Side-chain swaps in a nanobody designed against a DPANN RelE toxin

A binder for this site on the addiction module toxin RelE, from the DPANN group, faces a mixed surface. Beta strands present aliphatic and aromatic side chains, while the adjoining helix and loops carry charges of both signs. The chemical problem is to cover the nonpolar groups without paying too much to strip water from their polar neighbours. None of the binders described here has been made or assayed, and all structures and binding effects are computed.

Target sequence: MKFNVIWSPKSDKQMMRLDKTIRKRIYEKVESIRNNPYNFTKRLFGMELYSLRAGDYRVIMNIRRNVMTIFIVKVGHRKEVYERLEK

Starting nanobody (VHH) sequence: AVQLQASGGGFVQPGGSLRLSCAASGFDADTVVLGWFRQAPGKEREFVSAIRWSSGRTYYADSVKGRFTISRDNSKNTVYLQMNSLRAEDTATYYCAAIVYDSGDSDRVPIYWGQGTQVTVSS

Numbering is sequential along each chain and follows no antibody scheme. Target residues are always labelled as such, and all others belong to the binder. Each trial is compared with the current lead, the best design up to that point, beginning with the starting nanobody.

Trial 1 makes the swap D107G in CDR3, where the aspartate rests against target L49 and L85. In the D107G variant, predicted recognition of the target is far better, and it becomes the current lead. The glycine backbone hydrogen-bonds to target N62, D105 reaches target K10, and S106 forms a main-chain hydrogen bond with the backbone of target E86. Removing a carboxylate from between two leucines probably lowers the cost of desolvation and lets the loop settle closer.

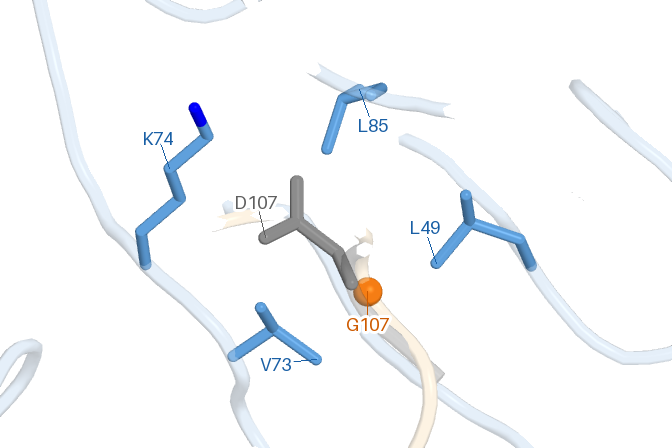
D107G is shown with target L49, V73, K74 and L85, with the old side chain in gray, the new residue in orange and the target residues in blue. Throughout, dashed lines are the polar contacts of just the one model drawn; the text counts only contacts that most of the models share.

Trial 2 introduces I111R at a CDR3 isoleucine that lies against target F71. After I111R, the predicted affinity for the target is far lower, and the swap is dropped. The variant cannot be placed reliably on the target, so its contacts are unknown. A long, charged side chain is presumably a poor substitute for compact hydrocarbon at this aromatic patch.

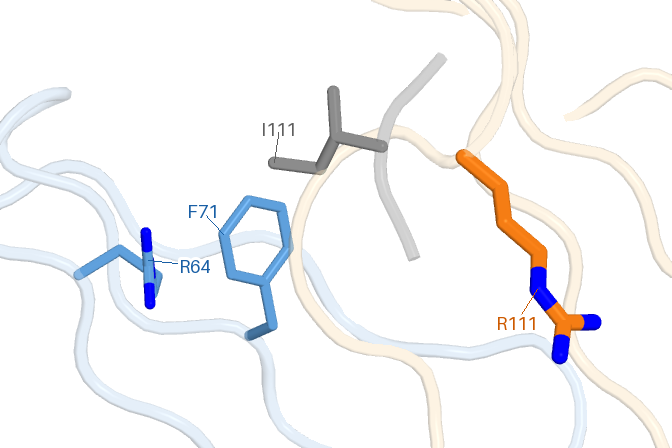
I111R is shown with target R64 and F71.

Trial 3 tests S106N in CDR3, where the serine touches target E86 and pairs with its backbone. The S106N variant is predicted to bind about as well as the current lead, which stays in place. Asparagine keeps both interactions. Because the hydrogen bond joins main-chain atoms, it probably matters little which of these small polar side chains is attached.

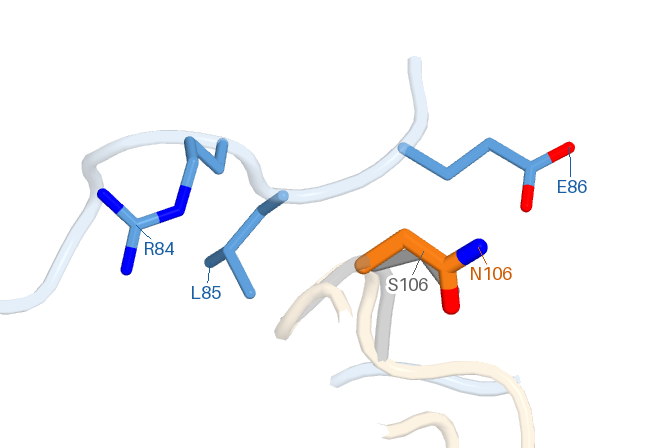
S106N is shown beside target R84, L85 and E86.

Trial 4 applies R108G to a CDR3 arginine that has no persistent contact with the target. The computed binding outcome for R108G, relative to the current lead, is a loss, so arginine stays. Glycine also lacks a partner, but D105 gives up its packing against target K10 and its salt bridges to target K10 and K74. The arginine may act indirectly, by supporting the shape of the loop.

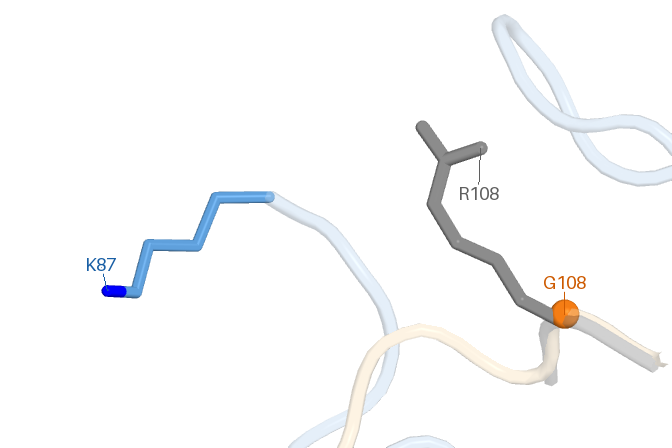
R108G is shown with target K87.

Trial 5 moves to CDR1 with D30L, at an aspartate that only grazes target P9. With D30L, the modelled hold of the binder on the target is essentially unchanged, and the swap is not kept. Leucine makes the same marginal contact, which suggests that the position is too peripheral for added hydrocarbon to be buried.

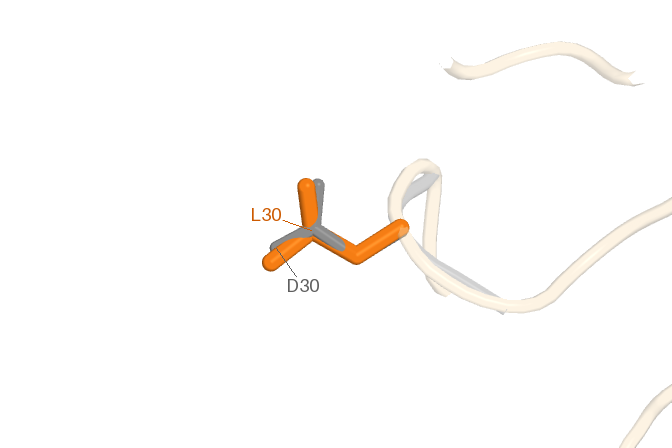
D30L is shown with no target residue near enough to be drawn.

Trial 6 places A50R in CDR2, where the alanine lightly brushes target I6. A50R is expected to weaken binding severely, and alanine is retained. No dependable bound arrangement emerges for inspection. One plausible explanation is that the space beside this nonpolar strand residue cannot take a large side chain, particularly a charged one.

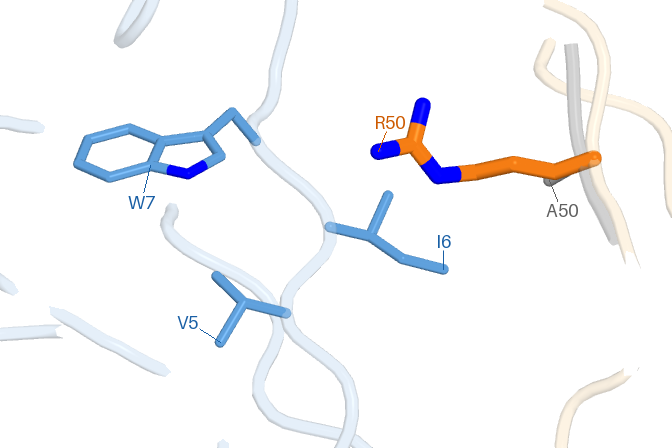
A50R is shown with target V5, I6 and W7.

Trial 7 adds one carbon in CDR3 through V109I. The valine sits against target N62 and F71, and its backbone hydrogen-bonds to target R64. In the V109I variant, predicted recognition is poorer, so valine stays. Isoleucine preserves those contacts and also reaches target V73. However, D105 no longer packs against target K10, S106 loses its backbone bond to target E86, and D102 comes close to that like-charged glutamate. The added bulk seems to displace the rest of the loop.

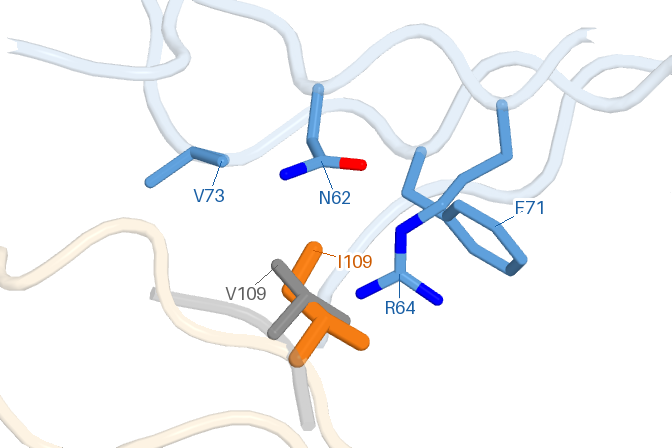
V109I is shown among target N62, R64, F71 and V73.

Trial 8 reverses a CDR3 charge with R108E, at the arginine that lacks a regular partner on the target. After R108E, the computed affinity is lower, and the swap is discarded. Glutamate finds no partner either. D105 loses its packing against target K10 and its salt bridge to target K74, and the backbone bond between S106 and target E86 disappears. Another acid may unsettle a loop that already carries D102 and D105.

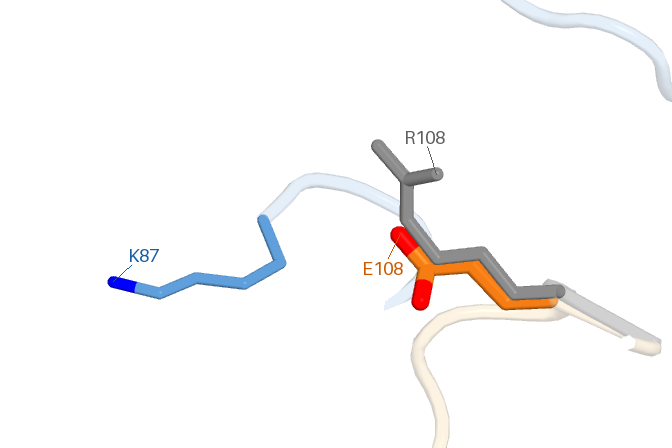
R108E is shown with target K87.

Trial 9 tries the shorter acid, R108D, in place of the same unpaired arginine. The R108D variant is predicted to bind worse, and the current lead stands. Aspartate makes no lasting target contact, and S106 again loses its bond to target E86. Since glycine and both acids all cost neighbouring contacts, the likeliest common cause is the missing arginine, which may steady the loop or offset nearby negative charge.

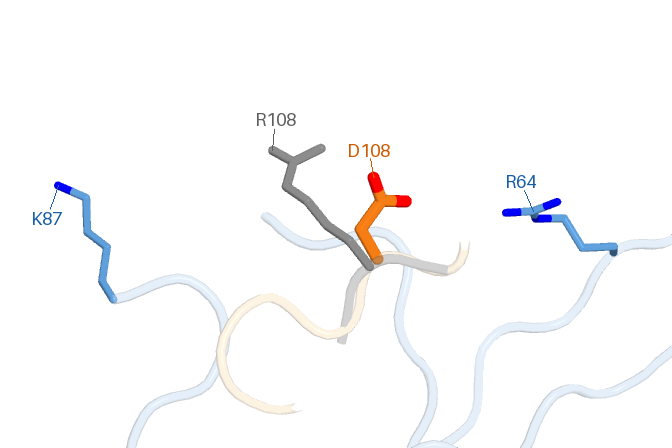
R108D is shown with target R64 and K87.

Trial 10 makes the swap P110T in CDR3, where proline is in glancing contact with target R64. The predicted binding outcome for P110T, against the current lead, is a gain, and the swap is carried forward. Threonine touches target R64 just as lightly, but Y101 now reaches target V73. Releasing the backbone from the proline ring may allow a better fit elsewhere in the loop.

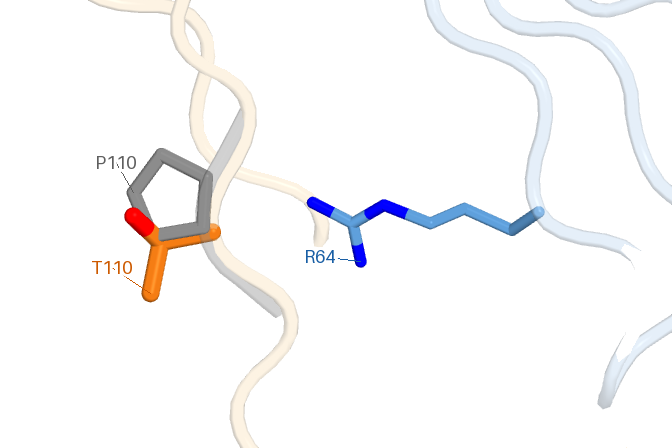
P110T is shown beside target R64.

Trial 11 removes a hydroxyl from CDR3 with Y101F. The tyrosine lies against target S8, P9, F71 and V73 and hydrogen-bonds to the backbone of target I6. With Y101F, the modelled hold on the target tightens, and this variant becomes the current lead. Phenylalanine keeps the packing without the hydrogen bond. The G104 backbone now bonds to target K10, while D105 stops packing against that lysine. In this largely nonpolar setting, the hydroxyl may cost more to bury than its bond repays.

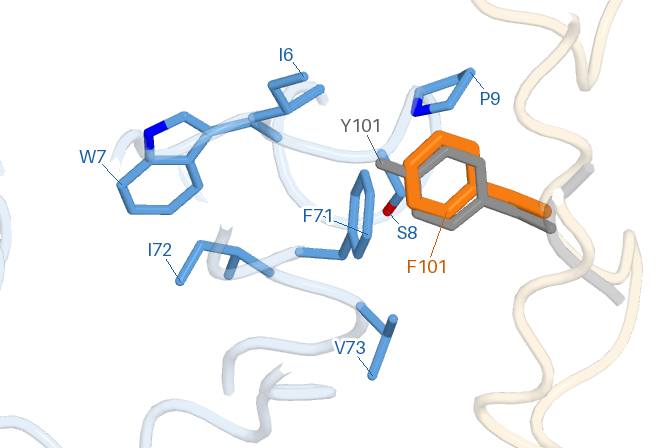
Y101F is shown with target residues including I6, S8, P9, F71 and V73.

Trial 12 introduces G107I at the CDR3 glycine, which now skims target L49, N62, V73 and L85. G107I is expected to weaken binding and is not adopted. Isoleucine does pack against target L49, V73 and L85, but target E86 loses both its backbone bond with S106 and a salt bridge that R108 makes in the current lead. Even a chemically matched side chain here appears to push the loop away from the target's C-terminal segment.

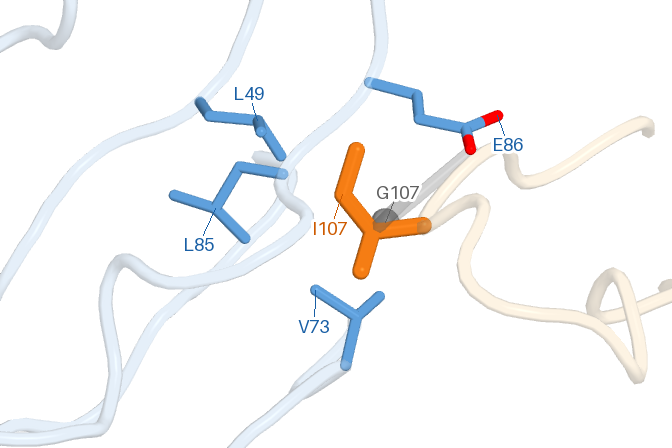
G107I is shown with target L49, V73, L85 and E86.

Trial 13 applies G107D, restoring the starting residue in place of that lightly touching glycine. In the G107D variant, predicted recognition is poorer, and glycine stays. This time the aspartate forms salt bridges with target K10 and K74 and lies against target V73 and K74. Meanwhile F101 leaves target V73, D105 loses its salt bridge to target K10, and S106 loses its bond to target E86. As with isoleucine, the new contacts seem to come at the expense of the loop's overall fit.

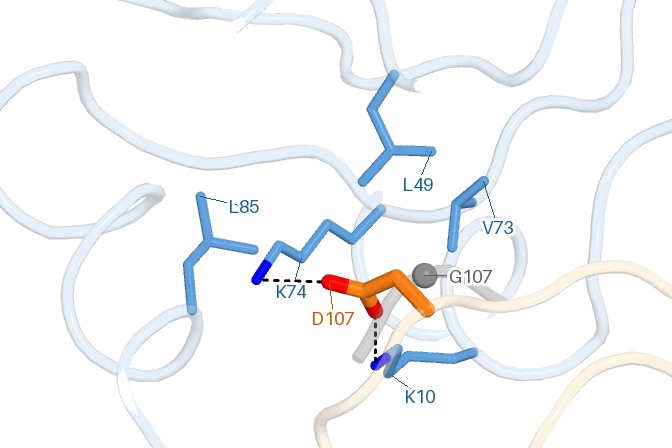
G107D is shown with target K10, L49, V73, K74 and L85.

Trial 14 tests D30K at the CDR1 aspartate on the fringe of target P9. After D30K, the predicted affinity is about the same, and aspartate remains. Lysine also makes only faint contact with the proline. Acidic, nonpolar and basic residues thus fare alike, as would be expected of a position that mostly faces solvent.

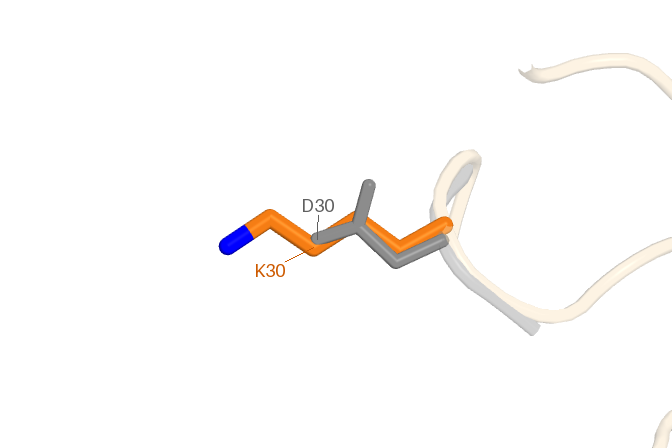
D30K is shown with no target residue within drawing distance.

Trial 15 makes the swap Y59F in CDR2, where tyrosine rests on target I6 and hydrogen-bonds to the backbone of target W7. The Y59F variant is computed to bind about equally well, and the current lead is kept. Phenylalanine lacks the hydrogen bond but contacts both target I6 and W7. The hydroxyl apparently offers little net benefit.

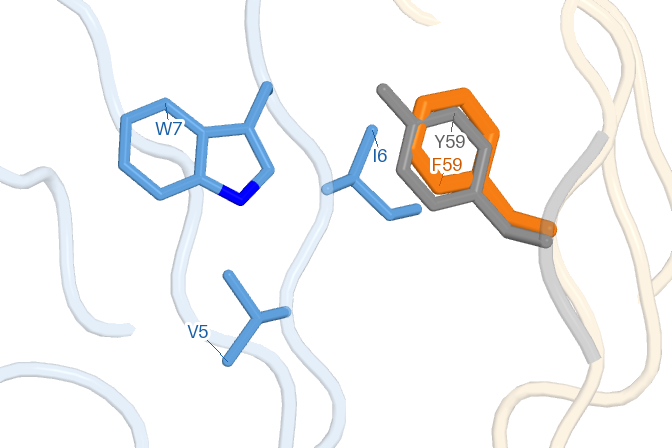
Y59F is shown with target V5, I6 and W7.

Trial 16 shortens the same tyrosine with Y59A, at its contacts with target I6 and W7. The predicted binding outcome for Y59A, compared with the current lead, is neutral, and tyrosine stays. Alanine has no sustained target contact. R45 leaves target V67 and G104 loses its bond to target K10, while D105 regains its packing against that lysine. The contacts do not readily explain the tolerance, but the ring seems dispensable in this background.

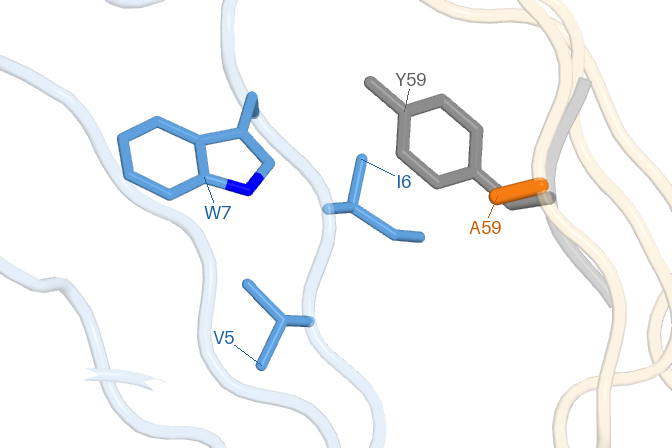
Y59A is shown with target V5, I6 and W7.

Trial 17 applies R52G in CDR2. The arginine hydrogen-bonds to the backbone of target W7, lies against target P9 and D12, and forms a salt bridge with that aspartate. With R52G, the predicted hold on the target tightens, and the swap is carried forward. Glycine makes no regular contact, and R57 now settles against target W7, while R45 leaves target V67 and G104 loses its bond to target K10. These contacts alone do not account for the gain. Possibly two arginines crowd and repel each other near target D12, and one suffices.

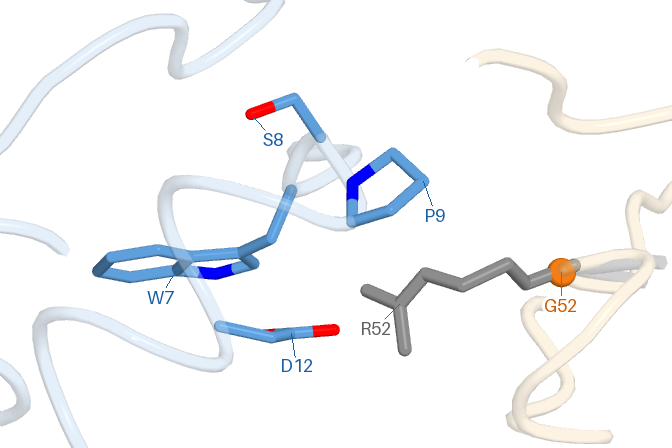
R52G is shown with target W7, S8, P9 and D12.

Trial 18 introduces A50W at the CDR2 alanine that just reaches target I6. A50W is expected to weaken binding, so alanine stays. Tryptophan hydrogen-bonds to the backbone of target V5 and packs against target I6 and W7. However, R57 loses target W7, and Y59 loses both its packing against target I6 and its bond to target W7. The indole probably displaces its neighbours, which agrees with the arginine result in suggesting that room here is limited.

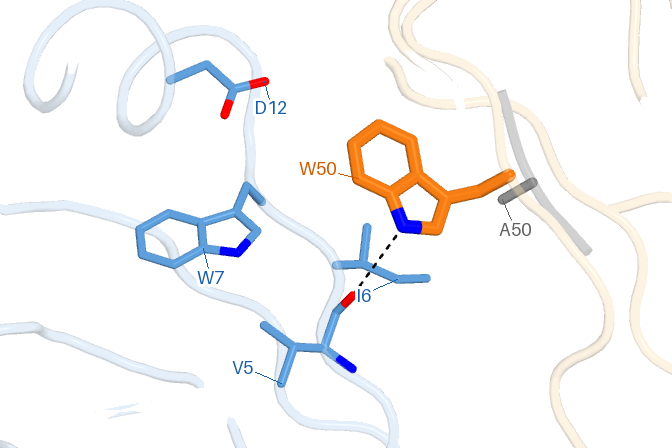
A50W is shown with target V5, I6, W7 and D12.

The best design overall is R52G/Y101F/D107G/P110T. It is predicted to bind far better than the starting nanobody, and its interface is modelled with confidence.

Final sequence: AVQLQASGGGFVQPGGSLRLSCAASGFDADTVVLGWFRQAPGKEREFVSAIGWSSGRTYYADSVKGRFTISRDNSKNTVYLQMNSLRAEDTATYYCAAIVFDSGDSGRVTIYWGQGTQVTVSS

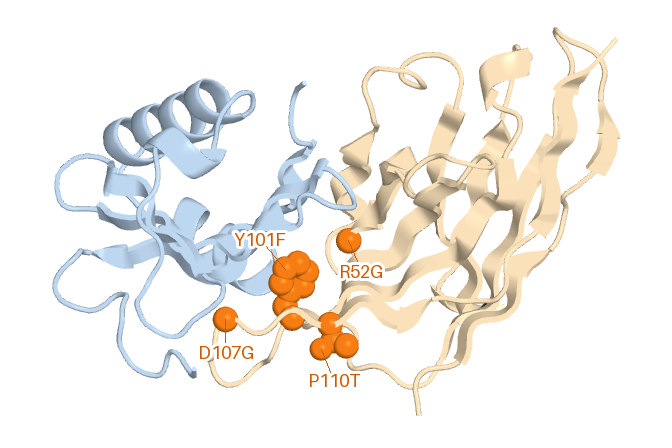
The whole final complex is shown with the target in pale blue, the binder in pale orange and the side chains that differ from the start as orange spheres.

The predictions favor a binder that covers target F71 with closely fitted nonpolar side chains from I99, F101, V109 and I111. Phenylalanine is preferred to tyrosine at 101, valine to isoleucine at 109, and isoleucine strongly to arginine at 111. V33 and F47 cover target I6, F37 meets target V67, and R57 pairs with target D12, although no trial varies these positions or I99.

The predictions also favor a CDR3 that lets the S106 backbone pair with target E86 and brings the acidic D105 to target K10 and R84. Among the residues tried, the loop does best with glycine at 107, arginine at 108 and threonine at 110. CDR2 does best with small residues at 50 and 52, while positions 30, 59 and 106 tolerate the swaps examined. The things to avoid are bulk at 50, 107 or 109, a charged side chain at 111, and removal of the arginine at 108. On this target, a side chain that gains contacts of its own often lowers predicted affinity when its neighbours lose theirs.